A surface that mixes greasy and polar side chains poses a chemical problem: a binder gains by covering hydrocarbon, but pays for each polar group it strips of water and leaves without a partner. Our site, on a high-potential iron-sulfur protein, is such a mixture, built mostly from loops. The binder is a nanobody. All structures here are modelled, so every effect on binding is a prediction rather than a measurement.

Target sequence: MKTSRRHFLMLSVGMSSSLMLSRIAFADTADTLSEADPKAQAVGYKEDASMVDKAKFPAYTAGQTCANCSLFQGKATDTYGGCTLFGDKQVAARGWCSSYSNM

Starting nanobody: EVQLVESGGGLVQPGGSLTLSCAASGFIENIILMAWYRQAPGKKRELVAGILSDGQPTYMDSVKGRFTISRDNAKNSVYLQMNSLRAEDTAVYYCARYDIILGPLPGVKISWGQGTLVTVSS

A model of the two together, with the target as the first chain:
Amino acid sequence: MKTSRRHFLMLSVGMSSSLMLSRIAFADTADTLSEADPKAQAVGYKEDASMVDKAKFPAYTAGQTCANCSLFQGKATDTYGGCTLFGDKQVAARGWCSSYSNM
Amino acid sequence: EVQLVESGGGLVQPGGSLTLSCAASGFIENIILMAWYRQAPGKKRELVAGILSDGQPTYMDSVKGRFTISRDNAKNSVYLQMNSLRAEDTAVYYCARYDIILGPLPGVKISWGQGTLVTVSS
Repeated sequence: MKTSRRHFLMLSVGMSSSLMLSRIAFADTADTLSEADPKAQAVGYKEDASMVDKAKFPAYTAGQTCANCSLFQGKATDTYGGCTLFGDKQVAARGWCSSYSNM
Repeated sequence: EVQLVESGGGLVQPGGSLTLSCAASGFIENIILMAWYRQAPGKKRELVAGILSDGQPTYMDSVKGRFTISRDNAKNSVYLQMNSLRAEDTAVYYCARYDIILGPLPGVKISWGQGTLVTVSS
């Protein structure tokens, strides 16, 4: 939280040419779930579902992504969204983990 | 094997309240999430509320402020308190439990209860 305060204040600046450069501000979101996170590793989370090791996760089927998972809290068009398993962390909509469900 | 038994469903008038209970029995593994889902006629099963192993709850938007998920680890149970019930809350409610599978093929196992019917009708 401490390191991002200045960037959030800069996002409140009005409509100007600097807004074109502020596209980077969404890339600075610190709450994106890392594949290196121990909880992410425990469930086999990948930011890109095509990188899932099917030998380790034989239940994975192409087409399964966070975007169509019952636990995903984002909208269908979001690139990142919340996930019930990871609290306030954001997961990639194109990602996958072994908690995948679609009812 | 884990078995989940839901109870507490029934017929209730709009504005009324119900408490759903889910008791778990059998082998207990590394729990990561306990959740309530619901499925209305002709609709997909959807997550209503979840509670992480550290107690952090999550709710779908339409139930926030009306529903409360809680758990009692001593009784291996999860509860859903449903207040200010509306006709659109009518559904079969399912308890689900997510466990980490230990072994050479890691992963998550999802266990489901049989469901309990909640009907909200005047």

Numbering is sequential along each chain, with no antibody scheme. Residues belong to the nanobody unless marked as the target's. Each round is compared with the working design, the best variant so far.

## Round 1: I100L

Ile100, in CDR3, rests against target Ala42. With leucine there, the nanobody is expected to be a stronger binder, and I100L enters the working design. Leu100 keeps the contact, and Pro106 now meets target Lys56. Moving the side chain's branch point may let the loop settle differently.

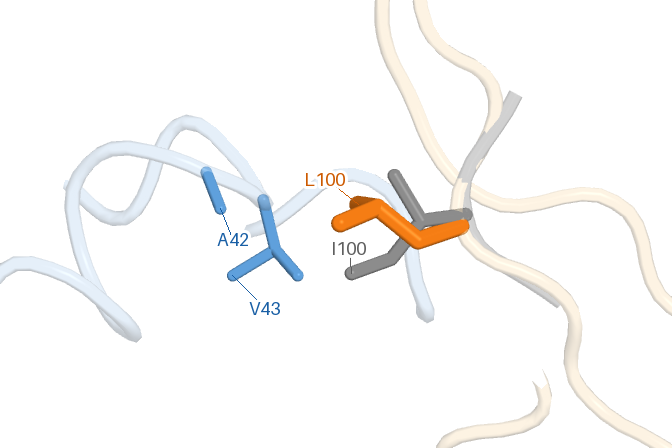
I100L beside target Ala42 and Val43, with the old side chain gray, the new one orange and target residues blue. These views use one predicted model apiece and draw its polar contacts as dashes; a bond that most other predictions lack is treated as absent in the text.

## Round 2: L33K+Y98V

Leu33 in CDR1 lies against target Leu71, Thr84 and Leu85, while Tyr98 in CDR3 meets target Leu71 and Ser99. The pair is predicted to weaken binding greatly, and no reliable complex emerges. Burying a charge or losing the ring could each be responsible.

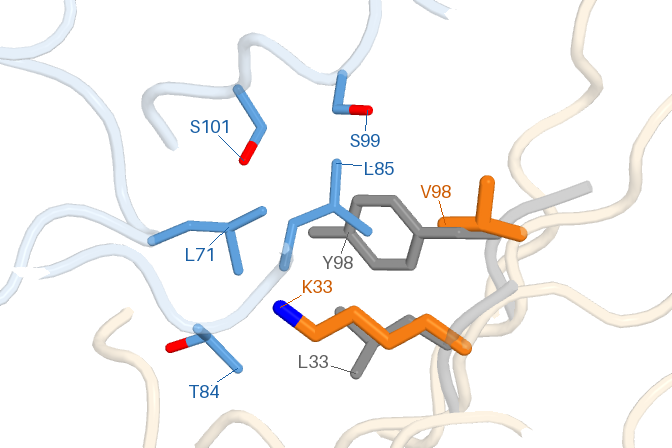
L33K+Y98V laid onto the earlier pose, with target Leu71, Thr84, Leu85, Ser99 and Ser101.

## Round 3: I32Y+G107S

Ile32 in CDR1 contacts target Leu85, and Gly107 in CDR3 grazes target Ala42, Phe57 and Ser98. This variant is a far poorer predicted binder, with no trustworthy placement. Both substitutions add bulk, so either position might be crowded.

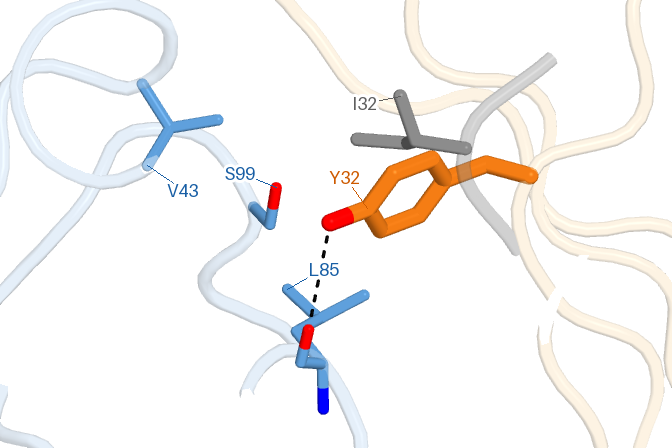
I32Y with target Val43, Leu85 and Ser99.

## Round 4: I32F

Ile32, against target Leu85, now changes alone. Phenylalanine is predicted to weaken binding sharply, leaving the binding geometry uncertain. Since both residues are hydrophobic, the ring's size or shape is the likely difficulty.

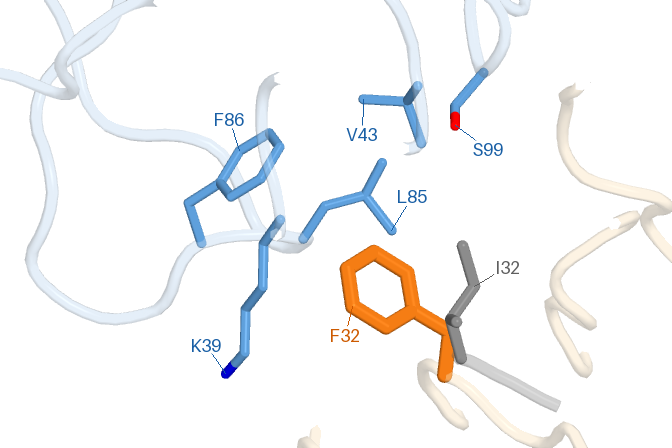
I32F among target Lys39, Val43, Leu85, Phe86 and Ser99.

## Round 5: G50H+I110L

Gly50 in CDR2 skims target Thr84, and Ile110 in CDR3 brushes target Ser99, Tyr100 and Ser101. The variant underperforms badly in silico and finds no convincing fit. Histidine for glycine is the more drastic change, but the two effects cannot be separated.

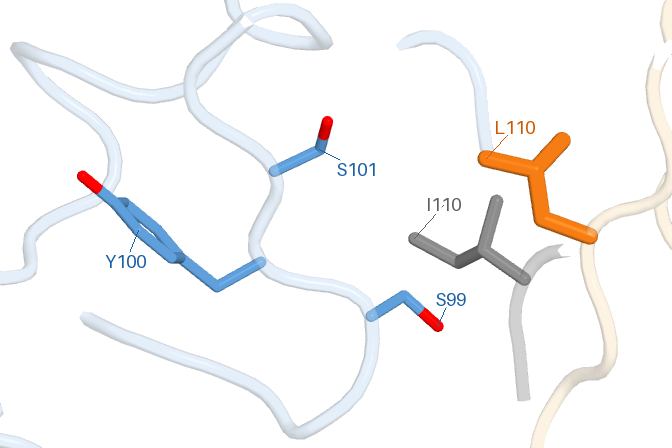
I110L near target Ser99, Tyr100 and Ser101.

## Round 6: G107M

Methionine replaces Gly107, which lightly touches target Ala42, Phe57 and Ser98. The nanobody is predicted to bind much worse and cannot be placed reliably. Glycine may matter here because it takes little room or permits an unusual backbone turn.

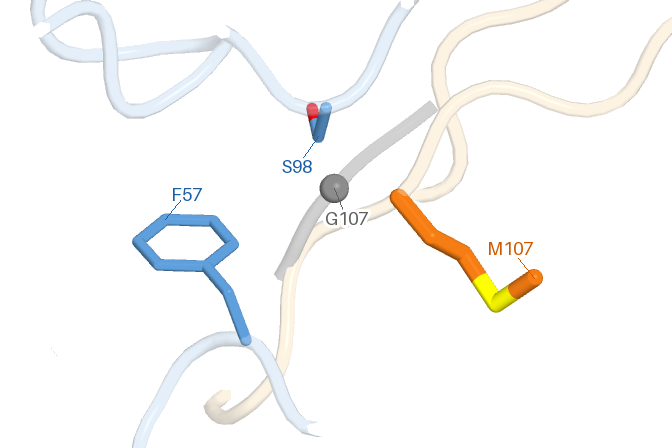
G107M with target Phe57 and Ser98.

## Round 7: V108T

Val108 in CDR3 sits against target Val43, Ser98 and Ser99, with a backbone hydrogen bond to that Ser98. Threonine is predicted to strengthen binding, and V108T is carried forward. Thr108 gives up target Val43 but stays against both serines and hydrogen-bonds to each. It has nearly valine's shape, so it probably supplies a polar partner without needing more space.

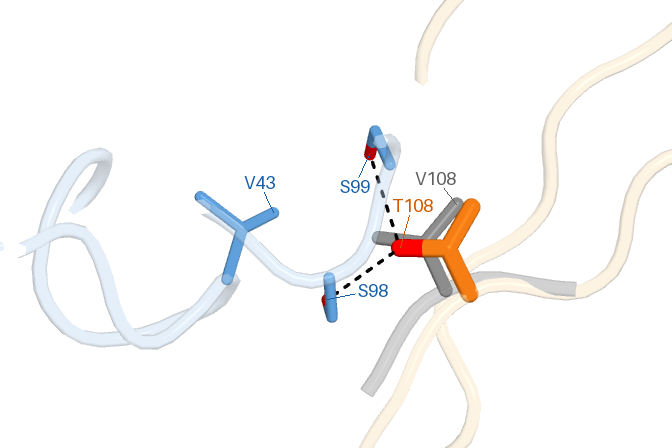
V108T with target Val43, Ser98 and Ser99.

## Round 8: I32V+Y98T

Ile32 touches target Leu85. Tyr98 covers target Leu71 and Ser99 and, in the current working design, hydrogen-bonds to target Ser101. Shrinking both gives a much poorer predicted binder with no dependable pose. Lost packing at either position is a plausible cause.

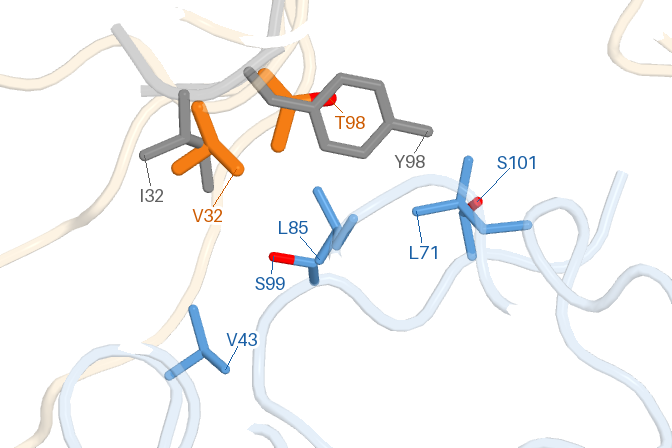
I32V+Y98T laid onto the earlier pose, with target Val43, Leu71, Leu85, Ser99 and Ser101.

## Round 9: L105A

Leu105 in CDR3 leans on target Lys56. Trimming it to alanine leaves predicted binding about the same, and the working design keeps leucine. Ala105 makes no persistent contact, which suggests that the leucine's contact contributes little.

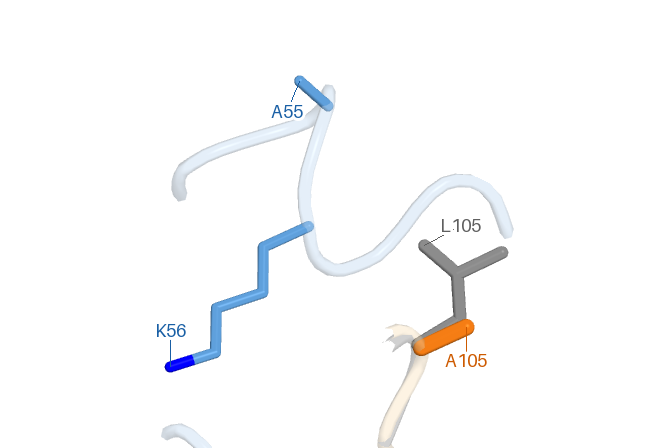
L105A beside target Ala55 and Lys56.

## Round 10: G107T

Gly107, now just within reach of target Phe57 and Ser98, becomes threonine. The result is expected to be a weaker binder. Thr107 finds no lasting partner on the target, and as with methionine, a side chain may disturb the loop's preferred shape.

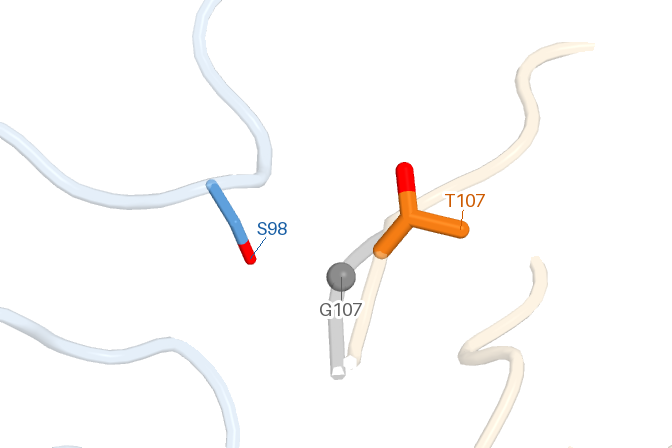
G107T near target Ser98.

## Round 11: T108E

Thr108 hydrogen-bonds to target Ser98 and Ser99. With glutamate, the nanobody is predicted to bind far worse, and its orientation is unresolved. Polarity alone seems insufficient: a long, charged side chain probably fits poorly where compact valine and threonine are accommodated.

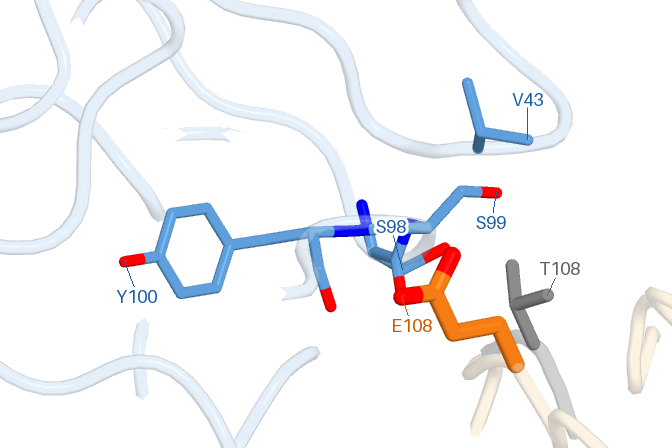
T108E laid onto the earlier pose, with target Val43, Ser98, Ser99 and Tyr100.

## Round 12: D54E

Asp54 in CDR2 makes only glancing contact with target Lys39. The glutamate variant performs about equally in silico, so aspartate stays. Glu54 forms a salt bridge with that lysine, while Pro106 loses target Lys56. These changes may cancel, or competition from water may leave the bridge worth little.

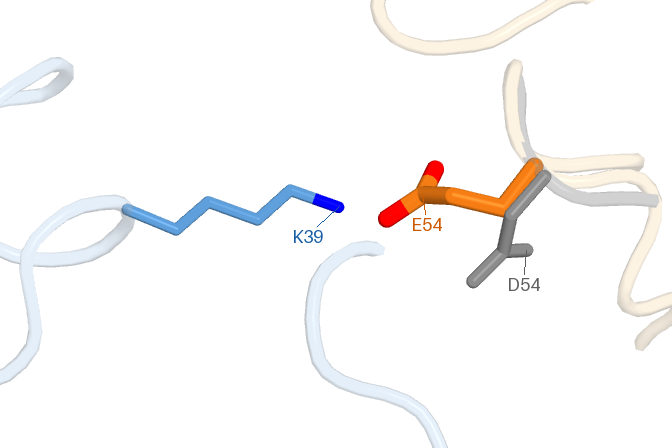
D54E with target Lys39.

## Round 13: I32L+L52P

Ile32 and the CDR2 residue Leu52 both press on target Leu85. The double substitution outperforms the working design in silico, and both changes are kept. Leu32 reaches target Val43 as well as Leu85, whereas Pro52 only skims target Lys39, Thr84 and Leu85. Elsewhere, Asp54 gains packing and a salt bridge with target Lys39, Tyr37 gains target Met103, and Leu33 loses target Leu85. The interface seems to reseat itself, though neither substitution can be credited alone.

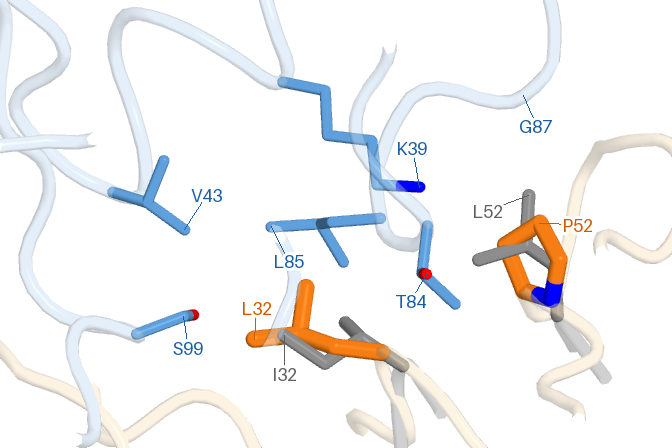
I32L+L52P with target Lys39, Val43, Thr84, Leu85, Gly87 and Ser99.

## Round 14: L33S+Q56N

Leu33 covers target Leu71 and Thr84, and Gln56 in CDR2 grazes target Gly87. The variant is expected to be a much weaker binder.

New hydrogen bonds nevertheless appear: Ser33 to the backbone of target Thr84, Asn56 to target Asp88, and Ser53 to target Lys39. Ser33 and Tyr98 also touch target Leu85. Meanwhile, Leu32, Tyr37 and Arg45 lose target Val43, Ser70 and Met103, respectively. The added bonds probably cannot repay the lost packing, although the blame cannot be assigned to one substitution.

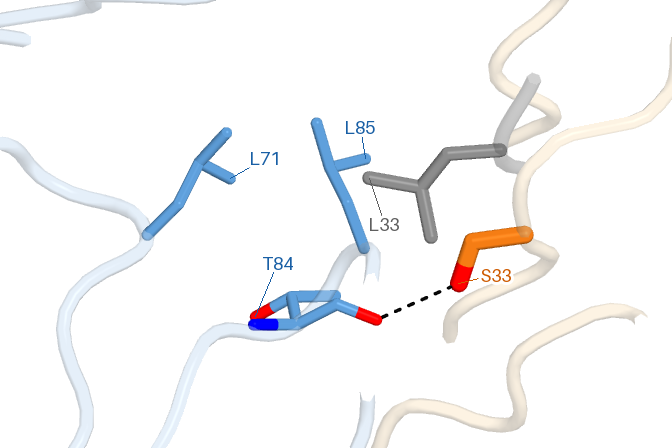
L33S with target Leu71, Thr84 and Leu85.

## Round 15: P52F+I110S

Pro52 lightly contacts target Lys39, Thr84 and Leu85, and Ile110 brushes target Ser101. Together these substitutions are predicted to weaken binding severely, and no credible complex results. Phenylalanine might crowd the interface, or serine might deprive CDR3 of support.

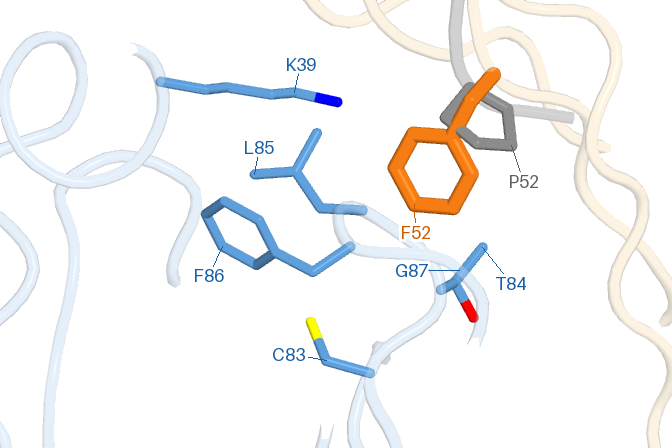
P52F laid onto the earlier pose, with target Lys39, Cys83, Thr84, Leu85, Phe86 and Gly87.

## Round 16: Y59L

Tyr59 in CDR2 scarcely reaches target Gln73. Predicted binding is essentially unchanged with leucine, and tyrosine is retained. Leu59 is equally peripheral. Leu105 loses target Lys56, again suggesting that this contact is dispensable.

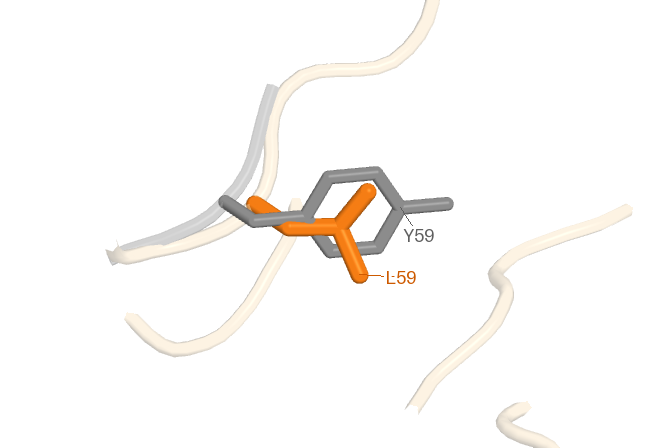
Y59L, with no target residue close enough to be drawn.

## Round 17: Y98V

Tyr98 lies over target Leu71 and Ser99 and hydrogen-bonds to target Ser101. Valine alone makes a far poorer predicted binder, with no well-defined pose. It presumably lacks the reach to replace the ring, and it has no hydroxyl. This loss could account for round 2, so the effect of L33K itself remains unknown.

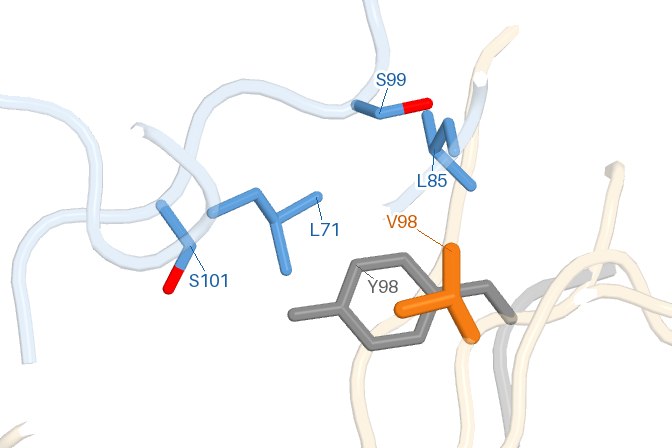
Y98V with target Leu71, Leu85, Ser99 and Ser101.

## What the target asks of a binder

The best design overall comes from round 13 and carries I32L+L52P+I100L+V108T. It is predicted to bind far better than the start, and its interface is modelled with confidence.

Final nanobody: EVQLVESGGGLVQPGGSLTLSCAASGFIENILLMAWYRQAPGKKRELVAGIPSDGQPTYMDSVKGRFTISRDNAKNSVYLQMNSLRAEDTAVYYCARYDLILGPLPGTKISWGQGTLVTVSS

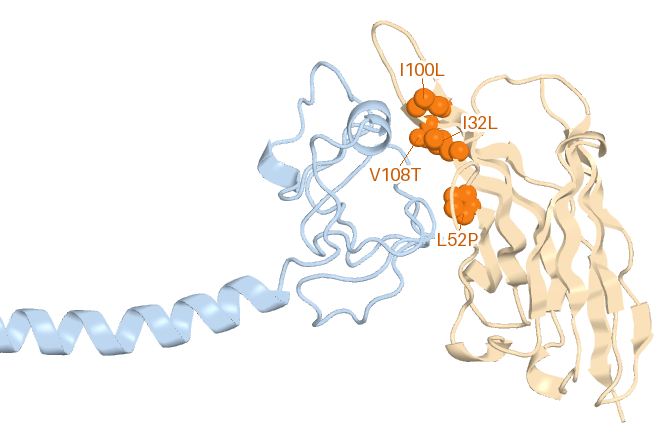
The final complex, with the target pale blue, the binder pale orange and side chains that differ from the start as orange spheres.

The predictions favor a hydrophobic center with closely fitted shapes. Leu32 spans target Val43 and Leu85, Leu33 and Leu47 cover target Leu71 and Thr84, and Leu100 meets target Ala42. Tyr98 supplies both a ring for target Leu71 and a hydrogen bond to target Ser101. Leu32 and Pro52 are supported only as a pair.

At target Ser98 and Ser99, the favored partner is a compact hydroxyl-bearing residue, Thr108. Asp54 pairs with target Lys39, though a salt bridge there is not shown to help by itself. Framework residues Tyr37, Lys44, Arg45 and Trp112 gather around target Met103, but their preferences are untested. Positions 59 and 105 appear more forgiving.

The predictions argue against an aromatic ring at 32, a small residue at 98, replacing Gly107, and glutamate at 108. Polar residues at 33 and bulky ones at 50 or 52 are also suspect, on the weaker evidence of paired substitutions. Overall, they favor adding polar contacts where the existing packing can largely be preserved.